# Mutating a minibinder against guanylate kinase

A long, positively charged arginine sits in a polar loop between two helices of the target, a guanylate kinase from bacteria of the candidate phyla. Our 87-residue binder meets this loop, both helices and nearby strands. All structures and binding effects here come from computation, not measurement.

Target sequence: MNKKGKLIVLSGPSGVGKTTICKEIIARRKDTVYSISATSRPKRRGEKNGREYFFLSQKEFKDWIEKDRFAEYAIVHGNFYGTPKEFLQENLKKGLNVLMDIDVQGAKKLMPQYPDGIYIFILPPDFDELKRRLLKRNTDDEKEIENRLKTANKELKFIEDYKYVVKNINLEDTVREILAIIEKEAG

Starting binder: MTIEEIAKEMIELAKKGDDEKLIDFMMSLSDDEVDKVLEEVYKIQKENDDEYAYIVYILLFLLKKMRNTKDEEKKRKRLRIMLMILM

Here is the predicted structure of the unmutated complex.
């Protein structure tokens, strides 16, 4: 097997529908597998190990950290979450793309490790609060505009490192746009 | 083109949704031209209550604040993302 697959990372705020978008991508690209995250949070009723997450004890998760078995990991709301390195590496070597939906902190940790990966940020349809602050015109002097831009720049900073930014207005158009990006980058 | 003509053309590009043409035009301005067009676009938006003039003003102001950034692709990306948010 000489052809290497590509890492595909989707990021965006909670509620933007990343899970649904990922399911649609996997359904339409059979050369692409989904990376299931590991977590230290307890399994909930109705969840299955190896479906929503690989559920590890805290001790087990920390053992994986010590053994360098995560490509990235973070603490989110008091629980560990991480990307299993072996699944990622093995499937890329097989020529399969590996799709994941992770937060911007995790994505930024992966970018230097996988610089040829496909990094897509999904803008929510309700980015209206930032838009509203920026477009409040009527009386602004130059100093007020500077302050608004400083605030906006902090919120935009995490998006800048993504090669692709897609505005999610509706599911089908968003999925088609992402599929077109994957086709361009990975064939 | 005069400063007034540049300002009006940028506002028209914003109204038409010609985003990449608008960004290209903004990136083509010298620092002195950016400063002068900023003042003219601000004047237009205050006098005419024109939302697109204000959008152009915000984008040019962002460009002005990026003067010390030498990475042109990064500048274009920041302008593009901001335009996507504002539109």
């Amino acid at each position: 097997m000489n052809k290497k697959g590509k890492l595909i990372v989707l990021s965006g705020p909670s509620g933007v529908g990343k899970t649904t978008i990922c399911k649609e991508i996997i359904a339409r690209r059979k050369d692409t597998v989904y990376s299931i995250s590991a977590t230290s949070r307890p399994k909930r009723r109705g969840e299955k190990n190896g479906r929503e997450y690989f559920f590890l004890s805290q001790k087990e998760f920390k053992d994986w950290i010590e053994k360098d078995r995560f490509a990235e990991y973070a603490i989110v709301h008091g629980n560990f979450y991480g990307t299993p390195k072996e699944f990622l590496q093995e499937n890329l070597k097989k020529g399969l793309n590996v799709l994941m939906d992770i937060d911007v902190q995790g994505a930024k940790k992966l970018m230097p490790q996988y610089p040829d990966g496909i990094y897509i940020f999904i803008l929510p349809p309700d980015f209206d609060e930032l838009k509203r602050r920026l477009l409040k015109r009527n009386t602004d002097d130059e100093k007020e505009i500077e302050n608004r831009l400083k605030t906006a720049n902090k919120e935009l900073k995490f998006i800048e490192d993504y090669k692709y930014v897609v505005k999610n207005i509706n599911l089908e158009d968003t999925v088609r746009e992402i599929l077109a990006i994957i086709e361009k980058e990975a064939g | 083109m005069t400063i007034e003509e540049i300002a009006k053309e940028m506002i028209e590009l914003a109204k038409k949704g010609d985003d990449e043409k608008l960004i290209d035009f903004m990136m083509s301005l010298s620092d002195d031209e950016v400063d002068k067009v900023l003042e003219e676009v601000y004047k237009i938006q205050k006098e005419n209550d024109d939302e697109y003039a204000y959008i152009v003003y915000i984008l040019l102001f962002l460009l002005k604040k990026m003067r010390n950034t030498k990475d042109e692709e990064k500048k274009r990306k920041r302008l593009r993302i901001m335009l996507m948010i504002l539109m």

That arginine is R137. Below, residues numbered above 100 are the target's, and the rest are the binder's. Each design is built on and compared with the baseline, the best binder so far.

## Y42S/Y57V

Y42 in binder helix 3 grazes D140, while Y57 in helix 4 rests on I145. The predicted effect on binding is null, so the baseline stays. S42 has no steady contact and V57 only brushes I145, suggesting that neither ring is essential.

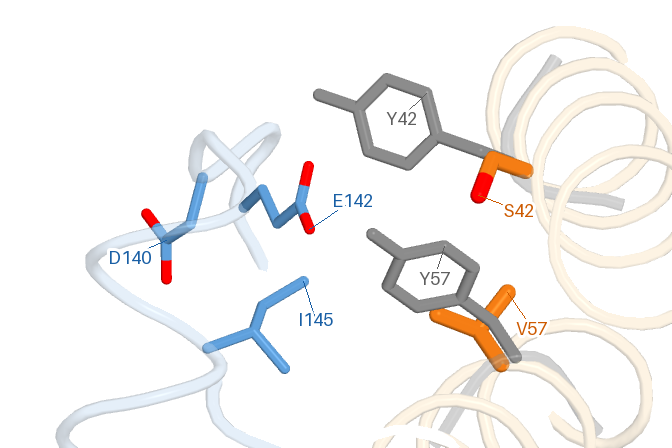
Y57V/Y42S with target D140, E142 and I145; close-ups show old side chains in gray, new ones in orange and target residues in blue. Here and below, any dashes link polar atoms that lie close in one sampled model; only those that persist from model to model count as bonds in the text.

## Q45M/K74P

Q45 in helix 3 just reaches R137, and K74 in helix 5 just reaches E160. These mutations do essentially nothing to predicted binding and are dropped. Neither replacement holds a target contact, but there was probably little to lose.

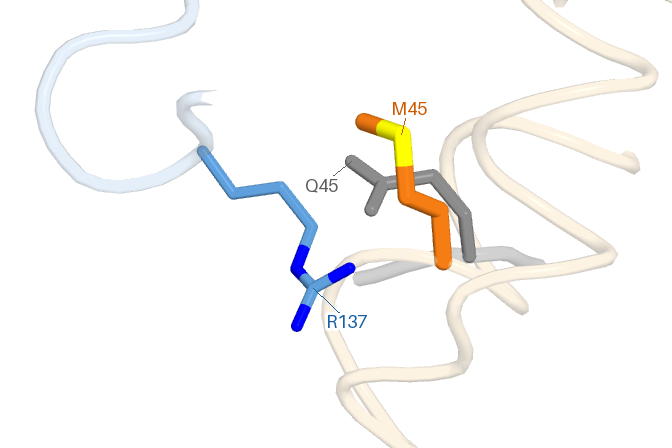
Q45M with target R137.

## Y42E/Y57W

We return to the tyrosines beside D140 and I145. This binder is a weaker predicted hit than the baseline, and no reliable pose emerges. Glutamate might repel D140, or tryptophan might be too bulky, but there are no contacts to check.

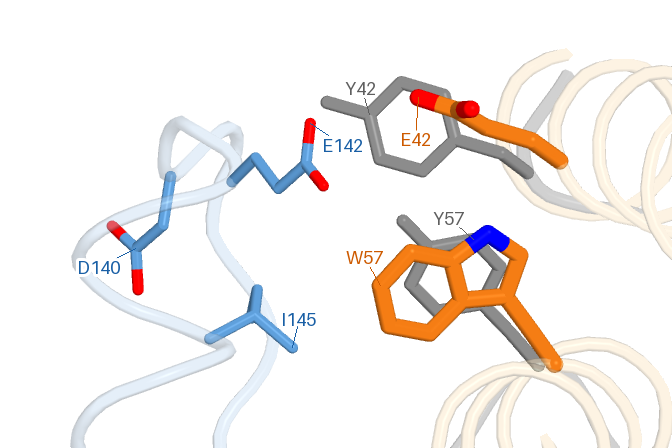
Y57W/Y42E with target D140, E142 and I145.

## F61H/I81L

F61 in helix 4 lies across E142, I145, E146 and L149; I81 in helix 5 touches I159 and V165. The predicted effect is favorable, making this the baseline. H61 retains only E142 and I145, L81 trades V165 for L156, and K65 loses its salt bridge to E146, although D50 gains a backbone hydrogen bond with R137. The contacts do not clearly explain the gain.

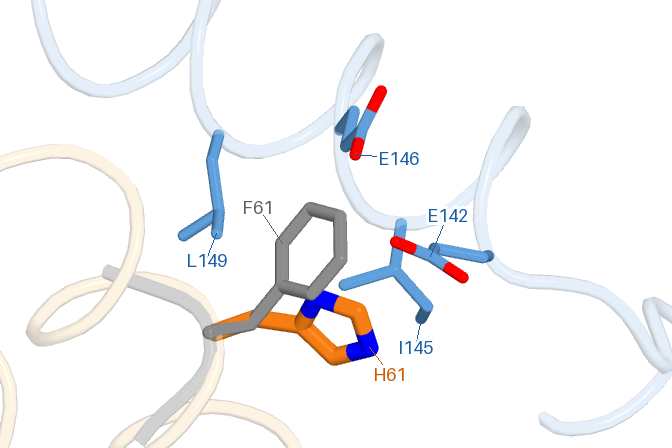
F61H with target E142, I145, E146 and L149.

## H61V/K65M

H61 touches E142 and I145, while K65, a helical turn away, skims L149. The pair improves predicted binding and is carried forward. V61 recovers E146 and L149, M65 lies against both, and I58 and M82 also close on L149. Together, the nonpolar replacements probably bury this leucine better.

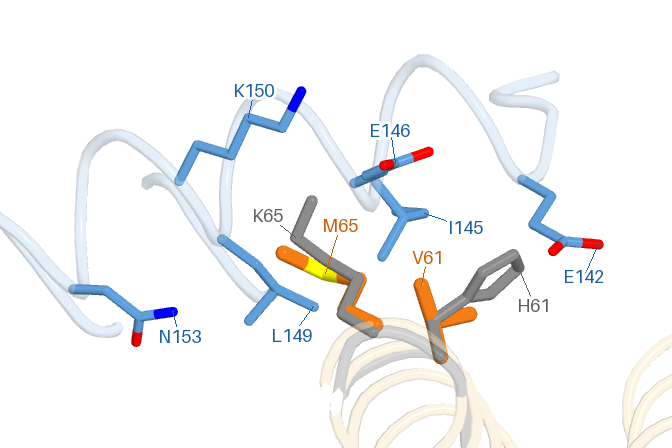
H61V/K65M with target E142, I145, E146, L149, K150 and N153.

## L81K/M82F

In helix 5, L81 contacts L156 and I159, and M82 contacts L134 and L149. This is a weaker predicted hit, so the baseline stands. F82 adds A152, N153 and L156, but K81 keeps only I159, and K77 loses its hydrogen bonds to the E160 and Y162 backbones. A charge among hydrophobic residues may be costly, or the ring may shift the helix.

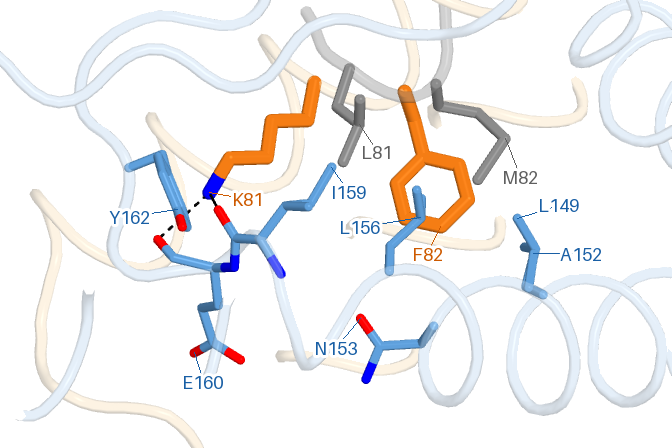
M82F/L81K with target L149, A152, N153, L156, I159, E160 and Y162.

## Y57F/K77H

Y57 now hydrogen-bonds to the E142 backbone, and K77 in helix 5 to the backbones of E160 and Y162. The computed effect is neutral, and neither mutation is kept. F57 lacks the hydroxyl but lies against D141, E142 and I145, perhaps compensating. H77 preserves both bonds and adds contact with K163.

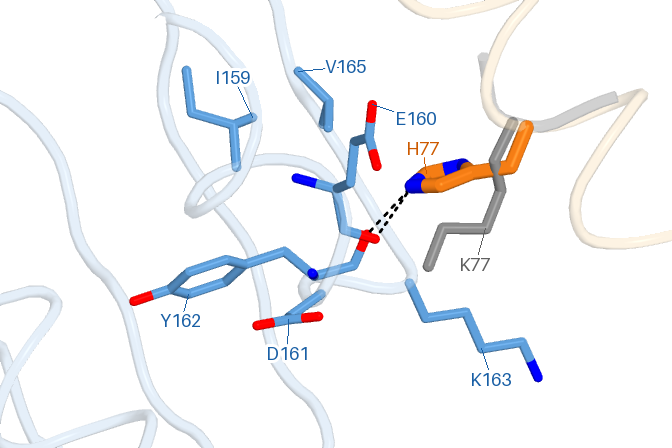
K77H with target I159, E160, D161, Y162, K163 and V165.

## Y54Q/K64N/R78K

Y54 in helix 4 rests on L135 and R137. K64, on the same helix, forms a salt bridge with E142, as R78 in helix 5 does with E160. Predicted binding barely moves, leaving the baseline in place. Q54 touches L135 and N138, N64 hydrogen-bonds to E142, and K78 keeps the bridge. Each preserves part of its predecessor's role, which may be enough.

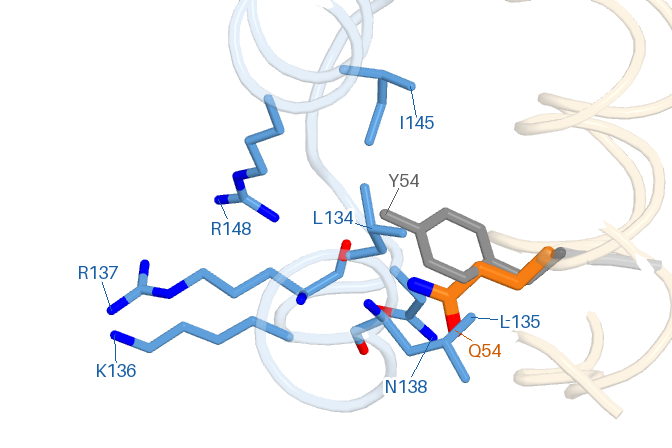
Y54Q with target L134, L135, K136, R137, N138, I145 and R148.

## Y54K/R78I/L86Y

Y54 contacts L135 and R137, R78 pairs with E160, and L86, late in helix 5, sits against L134 and L135. This is a far weaker predicted hit, with no dependable pose. Lysine could repel R137, isoleucine cannot form a salt bridge, and tyrosine may crowd the leucines. We cannot separate these possibilities.

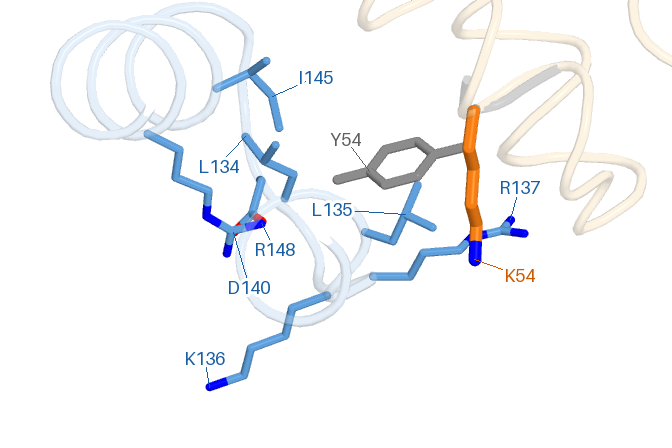
Y54K, laid onto the earlier design's pose, with target L134, L135, K136, R137, D140, I145 and R148.

## Y42L/Y57F

Y42 grazes D140, and Y57 bonds to the E142 backbone. The predicted effect is negligible, so the baseline holds. L42 settles against D140 and F57 against I145. Again, the hydroxyl at 57 appears dispensable.

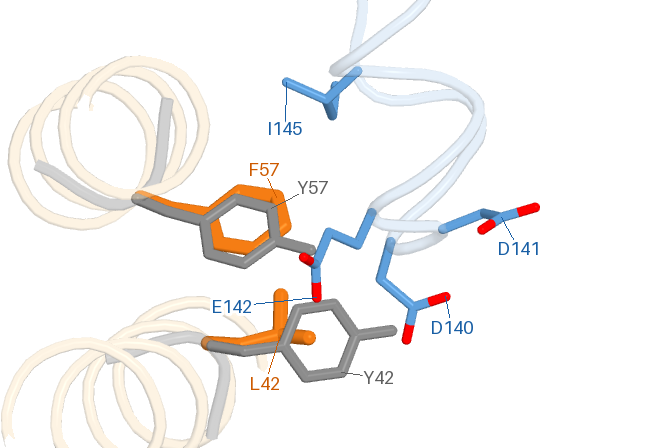
Y57F/Y42L with target D140, D141, E142 and I145.

## L38F/Y54N/K64G

L38 in helix 3 touches E142, K64 pairs with that glutamate, and Y54 covers L135 and R137. These mutations reduce predicted binding and are discarded. F38 still meets E142, but N54 hardly reaches its partners and G64 holds none. Unlike the earlier Q54 and N64, these replacements may be too short; glycine also tends to destabilize helices.

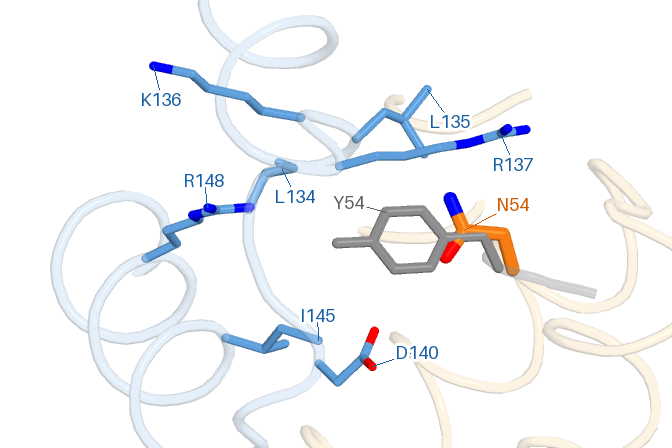
Y54N with target L134, L135, K136, R137, D140, I145 and R148.

## E39K/D49N

E39 in helix 3 has no steady target partner, while D49, in a binder loop, forms a salt bridge with R137. This is a comparable predicted hit and is not adopted. K39 also lacks a partner, and N49 hydrogen-bonds to R137, so a neutral polar group seems sufficient.

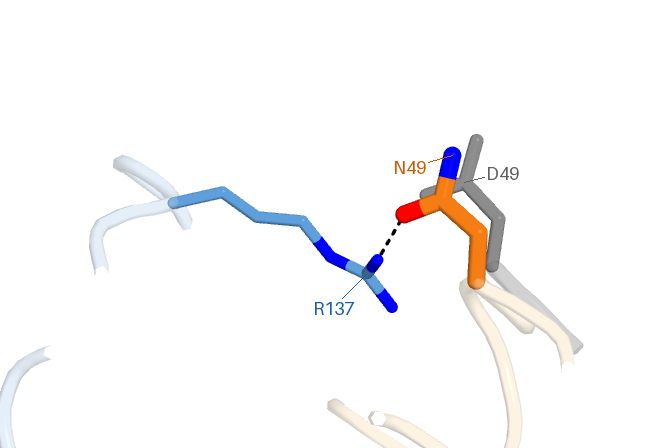
D49N with target R137.

## D50N/K77H/L81I

Loop residue D50 skims R137, K77 bonds to the E160 and Y162 backbones, and L81 touches L156 and I159. The computed effect is favorable, and all three mutations enter the baseline. N50 has no steady contact, H77 keeps both bonds and adds K163, and the restored I81 meets I159, E160 and V165. H77 and I81 may fit this patch well together, but no mutation is isolated, and K77H brought no gain alongside Y57F.

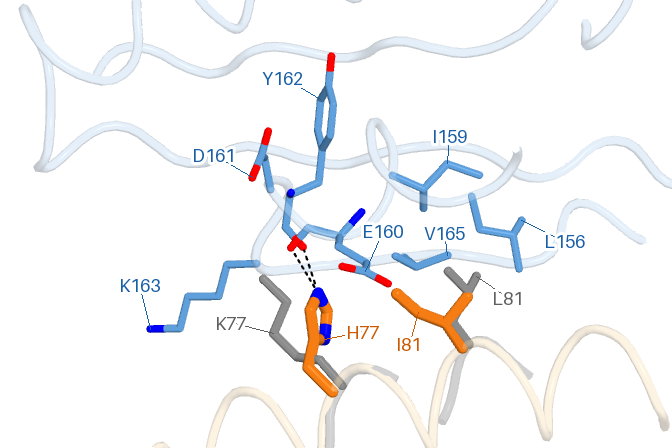
K77H/L81I with target L156, I159, E160, D161, Y162, K163 and V165.

## L38I/E51N/L62A

L38 touches E142. In helix 4, E51 has no steady partner and L62 brushes L149 and N153. Predicted binding falls, so the baseline stays. N51 gains a hydrogen bond to R137, but I38 only grazes E142 and A62 only grazes L149. The I58–L149, M82–L134 and I85–L156 contacts disappear, suggesting that L62 may brace its hydrophobic neighbors.

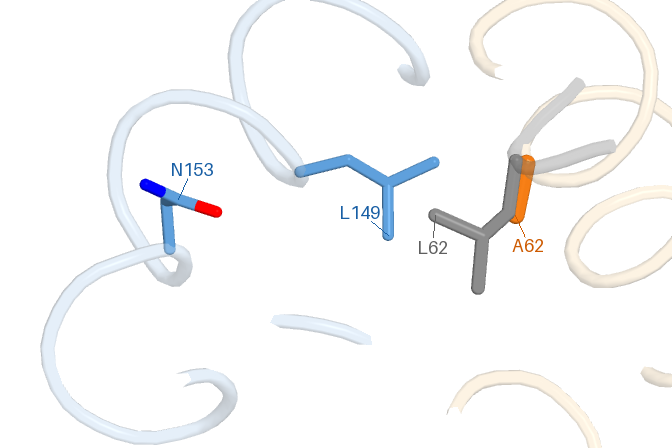
L62A with target L149 and N153.

## Y42L/D49N

Y42 skims T139 and D140, and D49 now hydrogen-bonds to N138. This binder is a comparable predicted hit and is set aside. L42 rests on D140 and N49 bonds to R137, while Y54 and Y57 leave I145. Gains and losses may cancel.

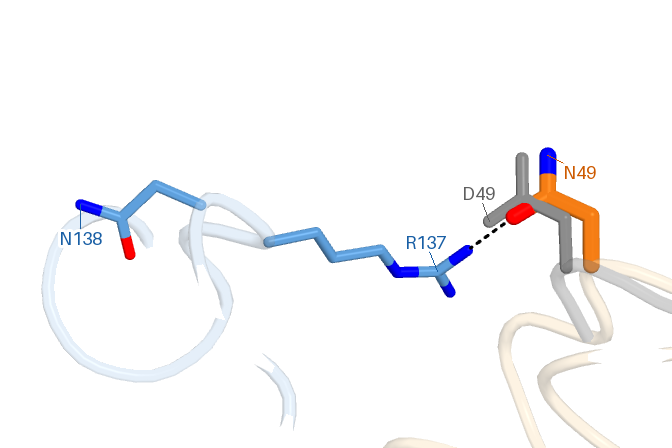
D49N with target R137 and N138.

## L62I/M84R

L62 brushes L149 and N153. M84 in helix 5 lies on strand residues L123 and V165, with a backbone hydrogen bond to K167. The predicted effect is strongly unfavorable. I62 contacts L149, but M82 loses it. R84 bonds to the V165 backbone and pairs with E177, giving up methionine's nonpolar contacts. That exchange is a plausible cause, though L62I may contribute.

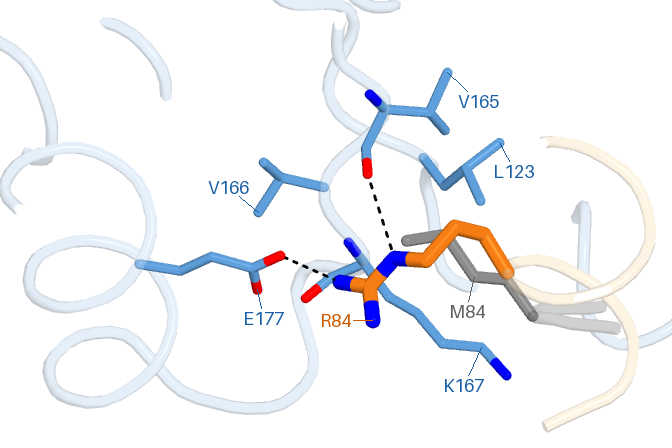
M84R with target L123, V165, V166, K167 and E177.

## The resulting binder

The best design overall comes from the D50N/K77H/L81I step and differs from the start by D50N/F61V/K65M/K77H. It is predicted to bind far better than the start, with a confidently modelled interface.

Final binder: MTIEEIAKEMIELAKKGDDEKLIDFMMSLSDDEVDKVLEEVYKIQKENDNEYAYIVYILLVLLKMMRNTKDEEKKRHRLRIMLMILM

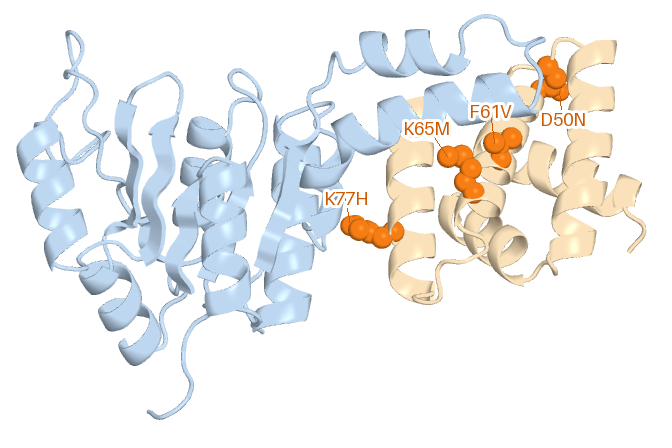
The final complex, with the target pale blue, the binder pale orange and side chains that differ from the start as orange spheres.

## What this target wants

The predictions favor nonpolar coverage of two regions. In binder helix 4, I58, compact V61 and flexible M65 cover the surface around target I145 and L149, with leucine retained at 62. In helix 5, I81 and M84 cover I159, V165 and L123, while M82, I85 and L86 meet F127, L130, L134, L135 and L156.

Around these regions, the models favor polar partners: H77 for the E160 and Y162 backbones, a positive charge at 78 for E160, and lysine or asparagine at 64 for E142. Position 54 appears to need enough reach for L135 and the R137 loop, as tyrosine or glutamine provides. Positions 42, 49 and 57 tolerate several substitutions.

Since every design combines mutations, the warnings are inferences. The predictions argue against charges at 81 and 84, against shortening 54, 62 or 64 too far, and against the combinations Y42E/Y57W and Y54K/R78I/L86Y. They favor preserving hydrophobic packing over trading it for an extra salt bridge or hydrogen bond.